# Side-chain replacements in a minibinder against peptidyl-tRNA hydrolase

The target was peptidyl-tRNA hydrolase from Apocrita.

Target sequence: MPFLPKIQQKLVLIVRSDLCMSTGKIASQCAHAALSCFLIGNKGFKNFFTIKSWIYMGQPKIVLKVNSEQELISLSKSASEAGLITTTVRDAGKTQIKPGTITVLGIGPGNSDRISSITSHLKLL

Starting binder sequence: NLFALVRSMVRSAKSLFERLDELGAMPSVSPKELREAKARLDRLVSQLKYLRKQIKIEGYSEAQKKELSKDANLLAEQIAFLAKMWNDIYRANQ

All structures and effects on binding were computed, and none was measured.

## 1. K84H+D88H

With K84H+D88H, the predicted affinity of the binder for the target fell, leaving the starting design as the incumbent. In binder helix 3, Lys84 had lain against target Tyr56 and Met57, and Asp88 had hydrogen-bonded to that tyrosine. The candidate could not be placed reliably on the target. Histidine may have lacked the reach of lysine or the hydrogen-bonding geometry of aspartate, but the two effects were not separated.

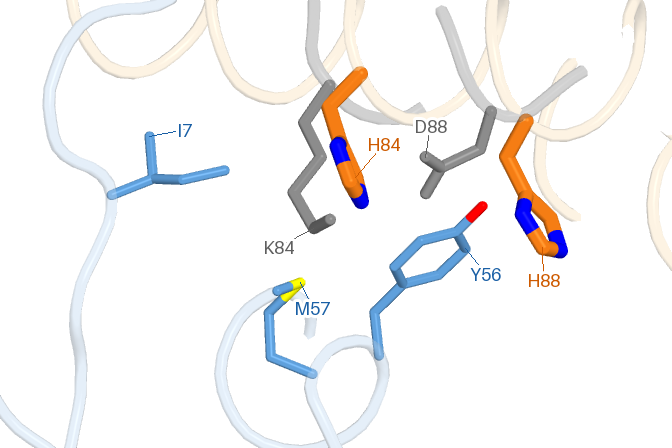
K84H+D88H beside target Ile7, Tyr56 and Met57, with old side chains gray, new ones orange and target residues blue. Dashes in these pictures mark polar contacts in a single prediction; only those that persist from model to model count as bonds in the text.

## 2. L74I

In this model, L74I appeared to leave the binder worse at binding the target. Leu74, in binder helix 3, had made no consistent target contact, and the candidate's binding mode was uncertain. The contacts did not explain the decline.

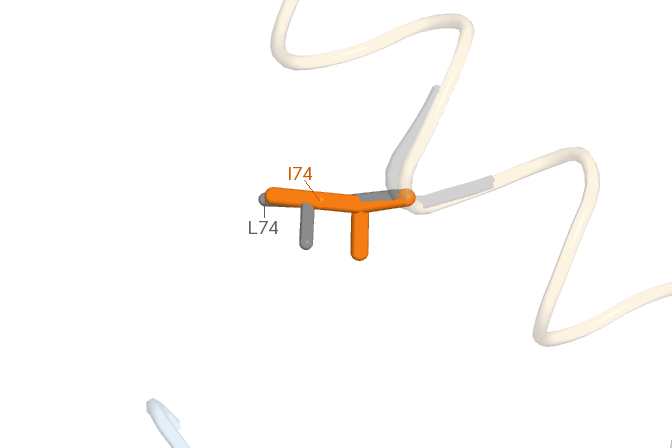
L74I overlaid on the incumbent's pose, with no target residue near enough to draw.

## 3. D42Y

Computationally, the binder carrying D42Y bound less favorably than the incumbent. Asp42, in binder helix 2, had only grazed target Met1. No dependable complex emerged with tyrosine, so it was unclear whether added bulk or lost charge was responsible.

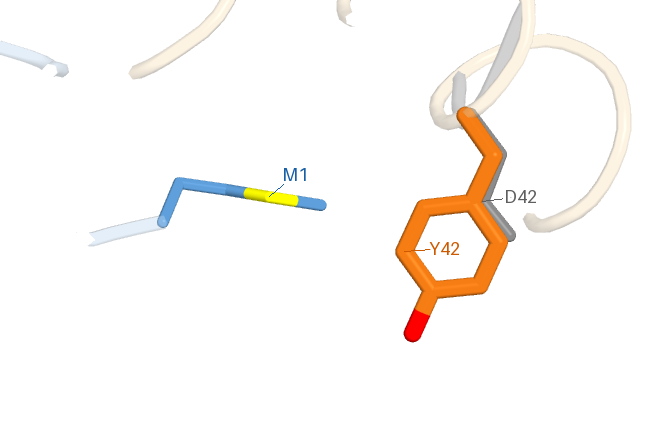
D42Y overlaid on the incumbent's pose, near target Met1.

## 4. F81W+M85Q

For the F81W+M85Q candidate, predicted affinity declined. In binder helix 3, Phe81 had nestled among target Ile7, Phe49, Lys52, Ser53 and Tyr56, while Met85 had also met that tyrosine. The new binding geometry was unresolved. Tryptophan may have crowded the site, or polar glutamine may have covered the tyrosine ring less well.

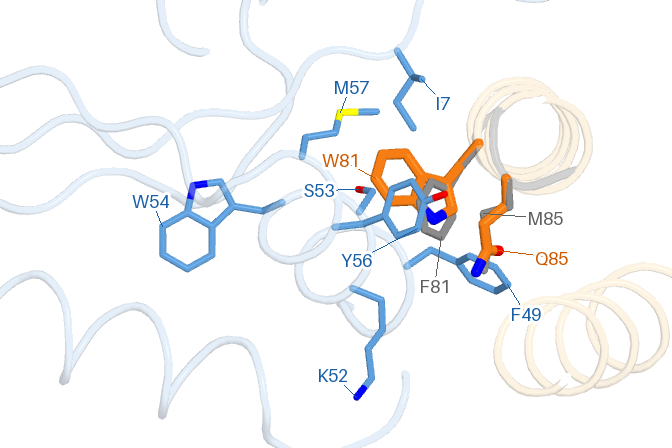
F81W+M85Q overlaid on the incumbent's pose, among target residues including Phe49, Lys52, Ser53 and Tyr56.

## 5. G24R

With G24R, predicted affinity rose sharply, and this candidate became the incumbent. Gly24, in binder helix 1, had made no lasting target contact, whereas arginine reached target Tyr56. Its long chain and flat, charged end can both lie against an aromatic ring, which plausibly explained the gain. The improvement came even though binder Leu48 and Lys49 lost their packing against target Phe3.

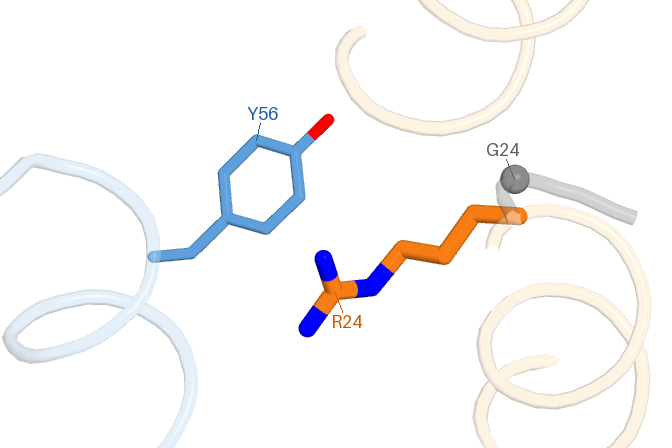
G24R beside target Tyr56.

## 6. K14L+E77W

In this model, K14L+E77W appeared to make the binder far worse at binding. Lys14, in binder helix 1, had rested on target Phe45 and Phe48, while Glu77, in binder helix 3, had skimmed target Pro5, Ile7 and Asn111. The candidate had no well-defined placement, and this comparison could not apportion the loss between the replacements.

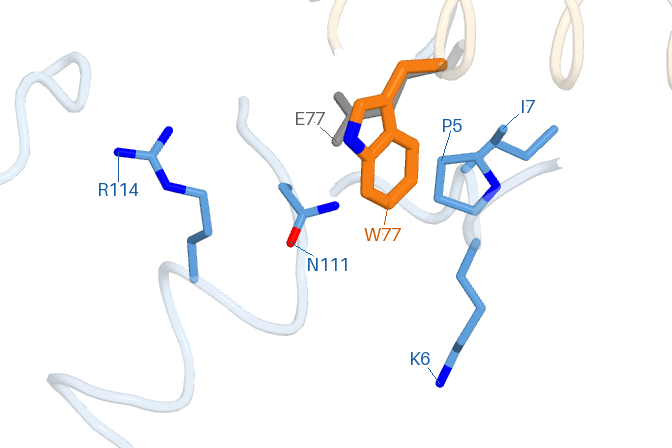
E77W among target residues including Pro5, Ile7 and Asn111.

## 7. F17L+I79N

Computationally, the binder carrying F17L+I79N bound less well than the incumbent. In binder helix 1, Leu17 kept the phenylalanine's contacts with target Phe48, Phe49 and Lys52. In binder helix 3, Asn79 lost the isoleucine's contact with target Leu4. Either removing an aromatic ring or placing a polar amide beside a hydrophobic partner could have been costly.

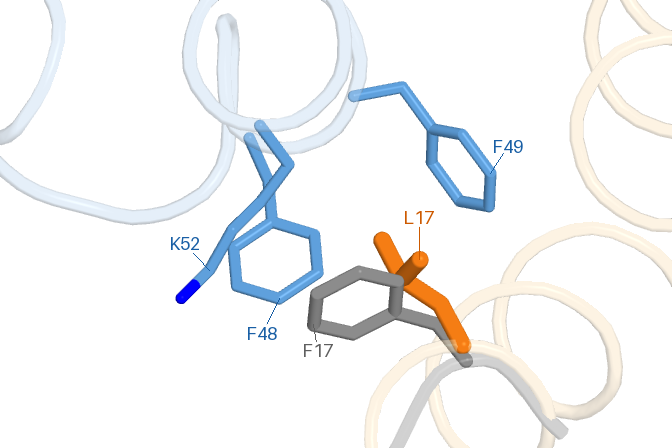
F17L beside target Phe48, Phe49 and Lys52.

## 8. R24S

For the R24S candidate, computed affinity declined steeply. Binder Arg24 had leaned on target Tyr56, whereas the much shorter serine held no persistent target contact. Like the original glycine, it probably lacked the reach to engage the ring.

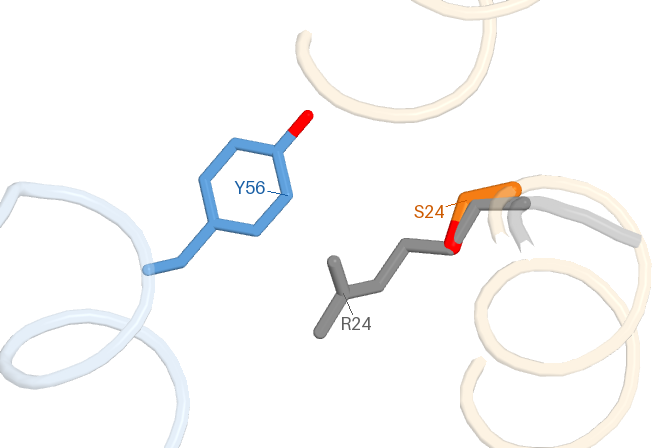
R24S beside target Tyr56.

## 9. E77D

With E77D, modelled affinity fell. Binder Glu77 had brushed target Pro5, Ile7 and Asn111, and aspartate instead settled against Ile7. The shorter side chain may have held its charge too near that hydrophobic residue, or supported helix 3 less well.

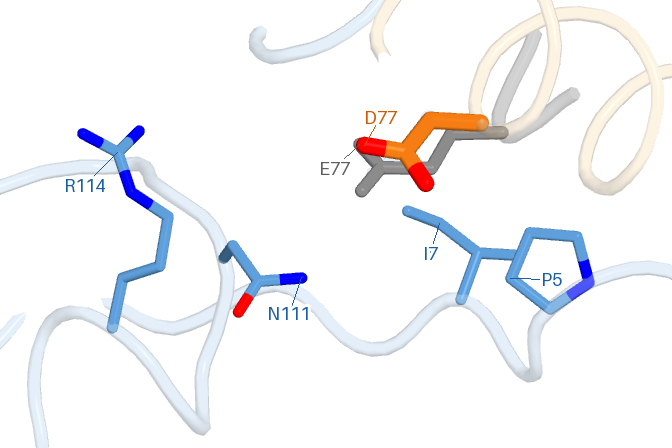
E77D near target Pro5, Ile7, Asn111 and Arg114.

## 10. A76Y

In this model, A76Y appeared to weaken binding. Position 76, in binder helix 3, contacted target Pro5 with either side chain, but binder Ile79 lost its hold on target Leu4. The bulky ring may have prevented the target's N-terminal loop from lying close along the helix.

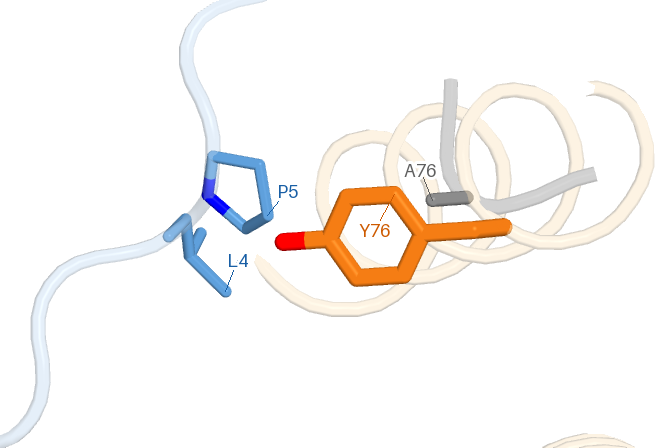
A76Y beside target Leu4 and Pro5.

## 11. R24G+Q78M

Computationally, the binder carrying R24G+Q78M bound far less favorably than the incumbent. Binder Arg24 had engaged target Tyr56, and Gln78, in binder helix 3, had met target Phe49. No trustworthy arrangement was obtained for the candidate. Reversing the earlier G24R gain could have sufficed to explain the loss, leaving the effect of methionine unknown.

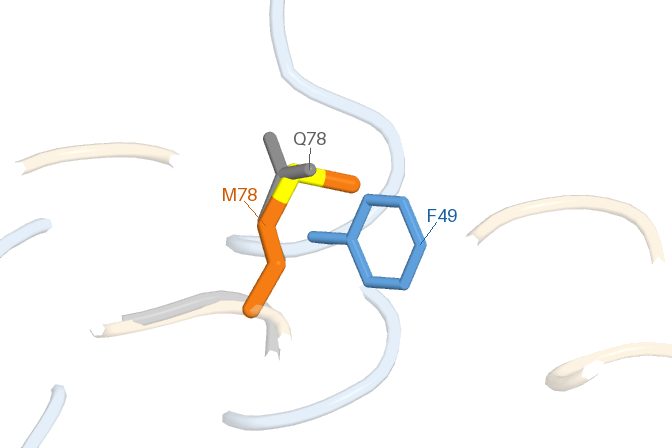
Q78M overlaid on the incumbent's pose, beside target Phe49.

## 12. R24M+L82I

For the R24M+L82I candidate, predicted affinity dropped markedly. Binder Arg24 had contacted target Tyr56, and Leu82, in binder helix 3, had contacted target Phe49, but the new contacts could not be assigned with confidence. Methionine offered length without charge, and isoleucine branched closer to the backbone than leucine. Either difference may have mattered.

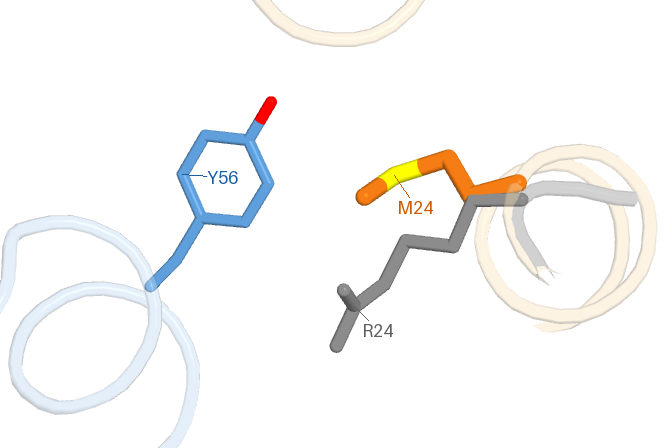
R24M beside target Tyr56.

## 13. F17E

With F17E, predicted affinity fell sharply. Binder Glu17 still lay against target Phe48, Phe49 and Lys52, as phenylalanine had. The neighbors were unchanged, so chemistry was the likely cause: partly burying a carboxylate against aromatic rings probably cost more than any attraction to the lysine repaid.

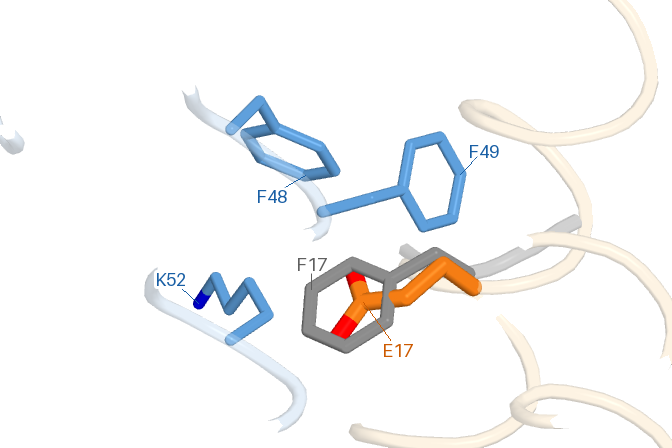
F17E beside target Phe48, Phe49 and Lys52.

## 14. R24N+E77L

In this model, R24N+E77L appeared to leave the binder much poorer at binding. Binder Asn24 scarcely reached target Tyr56, which arginine had engaged. Binder Leu77 rested on target Pro5 in place of glutamate's glancing contacts, and binder Phe81 lost contact with target Lys52. The result was consistent with a need for arginine at position 24, although neither replacement was isolated.

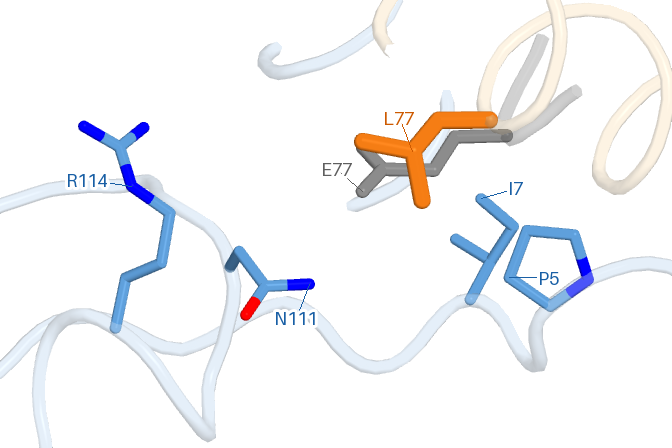
E77L near target Pro5, Ile7, Asn111 and Arg114.

## 15. Q78V

Computationally, the binder carrying Q78V bound much less well than the incumbent. Valine retained glutamine's contact with target Phe49, but binder Leu82, a helical turn away, lost its own contact with that ring. The short, β-branched side chain may have disturbed the helix or the packing around the ring.

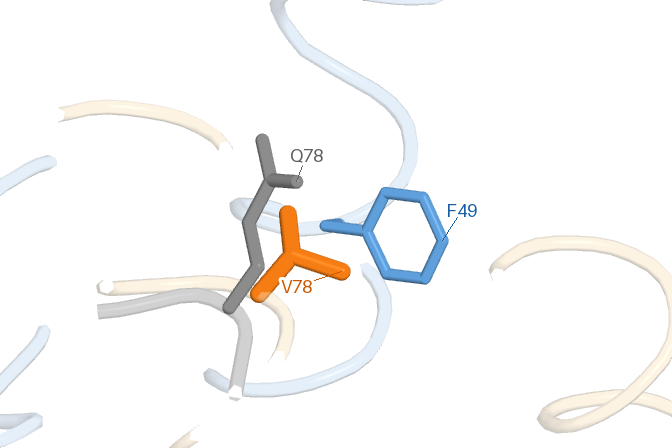
Q78V beside target Phe49.

## 16. L48Y+I55A

For the L48Y+I55A candidate, predicted affinity improved, and both replacements were carried forward alongside G24R. In binder helix 2, Leu48 had only grazed target Leu4, whereas Tyr48 lay against target Phe3. Binder Val45 and Lys49 also regained contact with Phe3. Binder position 55 had no stable target contact before or after. Aromatic packing by tyrosine was the more apparent explanation, but a contribution from I55A could not be excluded.

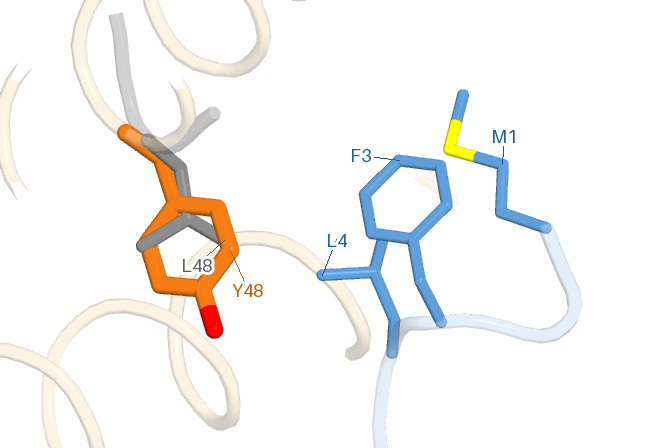
L48Y beside target Met1, Phe3 and Leu4.

## 17. K14L

With K14L, computed affinity fell far below that of the new incumbent. Binder Leu14 preserved lysine's contacts with target Phe45 and Phe48 and added Phe49, so the contacts did not account for the loss. Lysine's flexible chain and positive charge may have suited these rings better. The result also suggested that K14L had contributed to the decline of candidate 6.

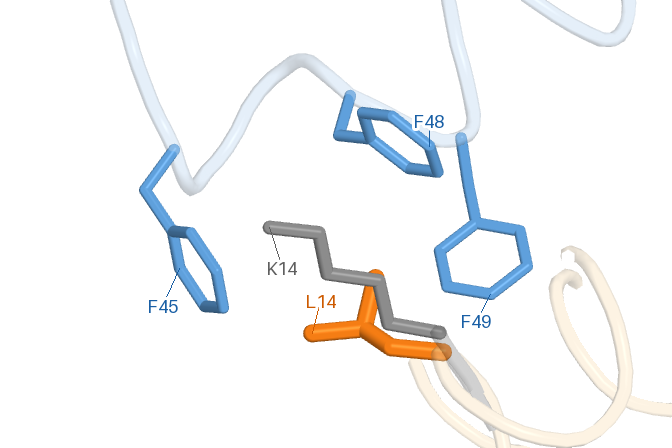
K14L beside target Phe45, Phe48 and Phe49.

## 18. V10K+A80S

In this model, V10K+A80S appeared to impair binding. Val10, in binder helix 1, had touched target Phe45, whereas lysine found no steady partner. Ala80, in binder helix 3, had fitted against target Leu4, Pro5 and Ile7, while serine hydrogen-bonded to the Pro5 backbone. Binder Val45 and Tyr48 also lost contact with target Phe3. The new bond apparently did not offset the lost nonpolar packing, though the replacements were not tested separately.

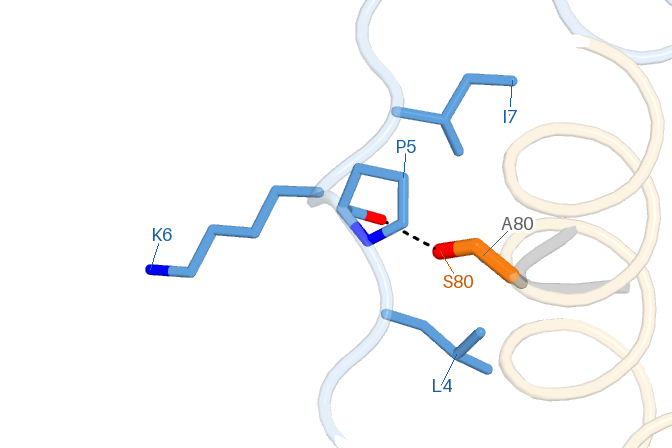
A80S beside target Leu4, Pro5, Lys6 and Ile7.

## Final design and interface preferences

Candidate 16, carrying G24R+L48Y+I55A, was the best design overall and was predicted to bind far better than the starting design, with a confidently modelled interface.

Final binder sequence: NLFALVRSMVRSAKSLFERLDELRAMPSVSPKELREAKARLDRLVSQYKYLRKQAKIEGYSEAQKKELSKDANLLAEQIAFLAKMWNDIYRANQ

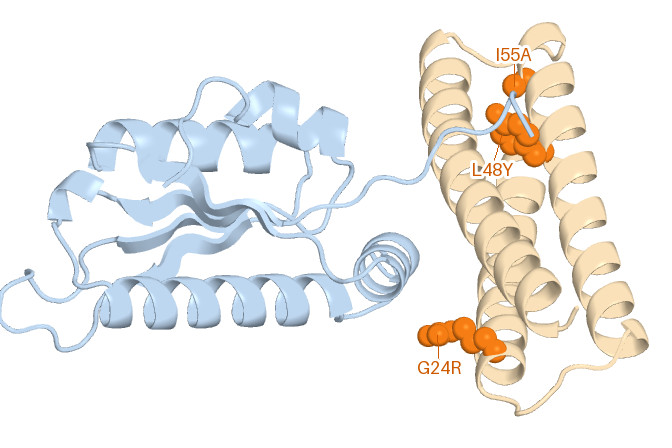
The final complex, with the target pale blue, the binder pale orange and the side chains of G24R+L48Y+I55A as orange spheres.

Around target Tyr56, the predictions favored arginine at binder position 24, accompanied by binder Phe81, Lys84, Met85 and the hydrogen-bonding Asp88. At the aromatic patch of target Phe45, Phe48 and Phe49, they favored keeping binder Phe17 and the long, polar Lys14 and Gln78, flanked by nonpolar Val10, Ala13 and Leu82. Along the target's N-terminal loop, the preferred binder had a small Ala76 and glutamate at position 77. It also had aromatic Tyr48, hydrophobic Ile79 and small Ala80, although these were tested only in paired replacements.

The predictions argued against short side chains at binder position 24, a negative charge at 17, leucine at 14, a bulky ring at 76, aspartate at 77 and valine at 78. They also disfavored L74I and D42Y, at positions with little or no target contact. Although much of the target site was hydrophobic, greater hydrophobicity or an added contact did not by itself ensure better predicted binding.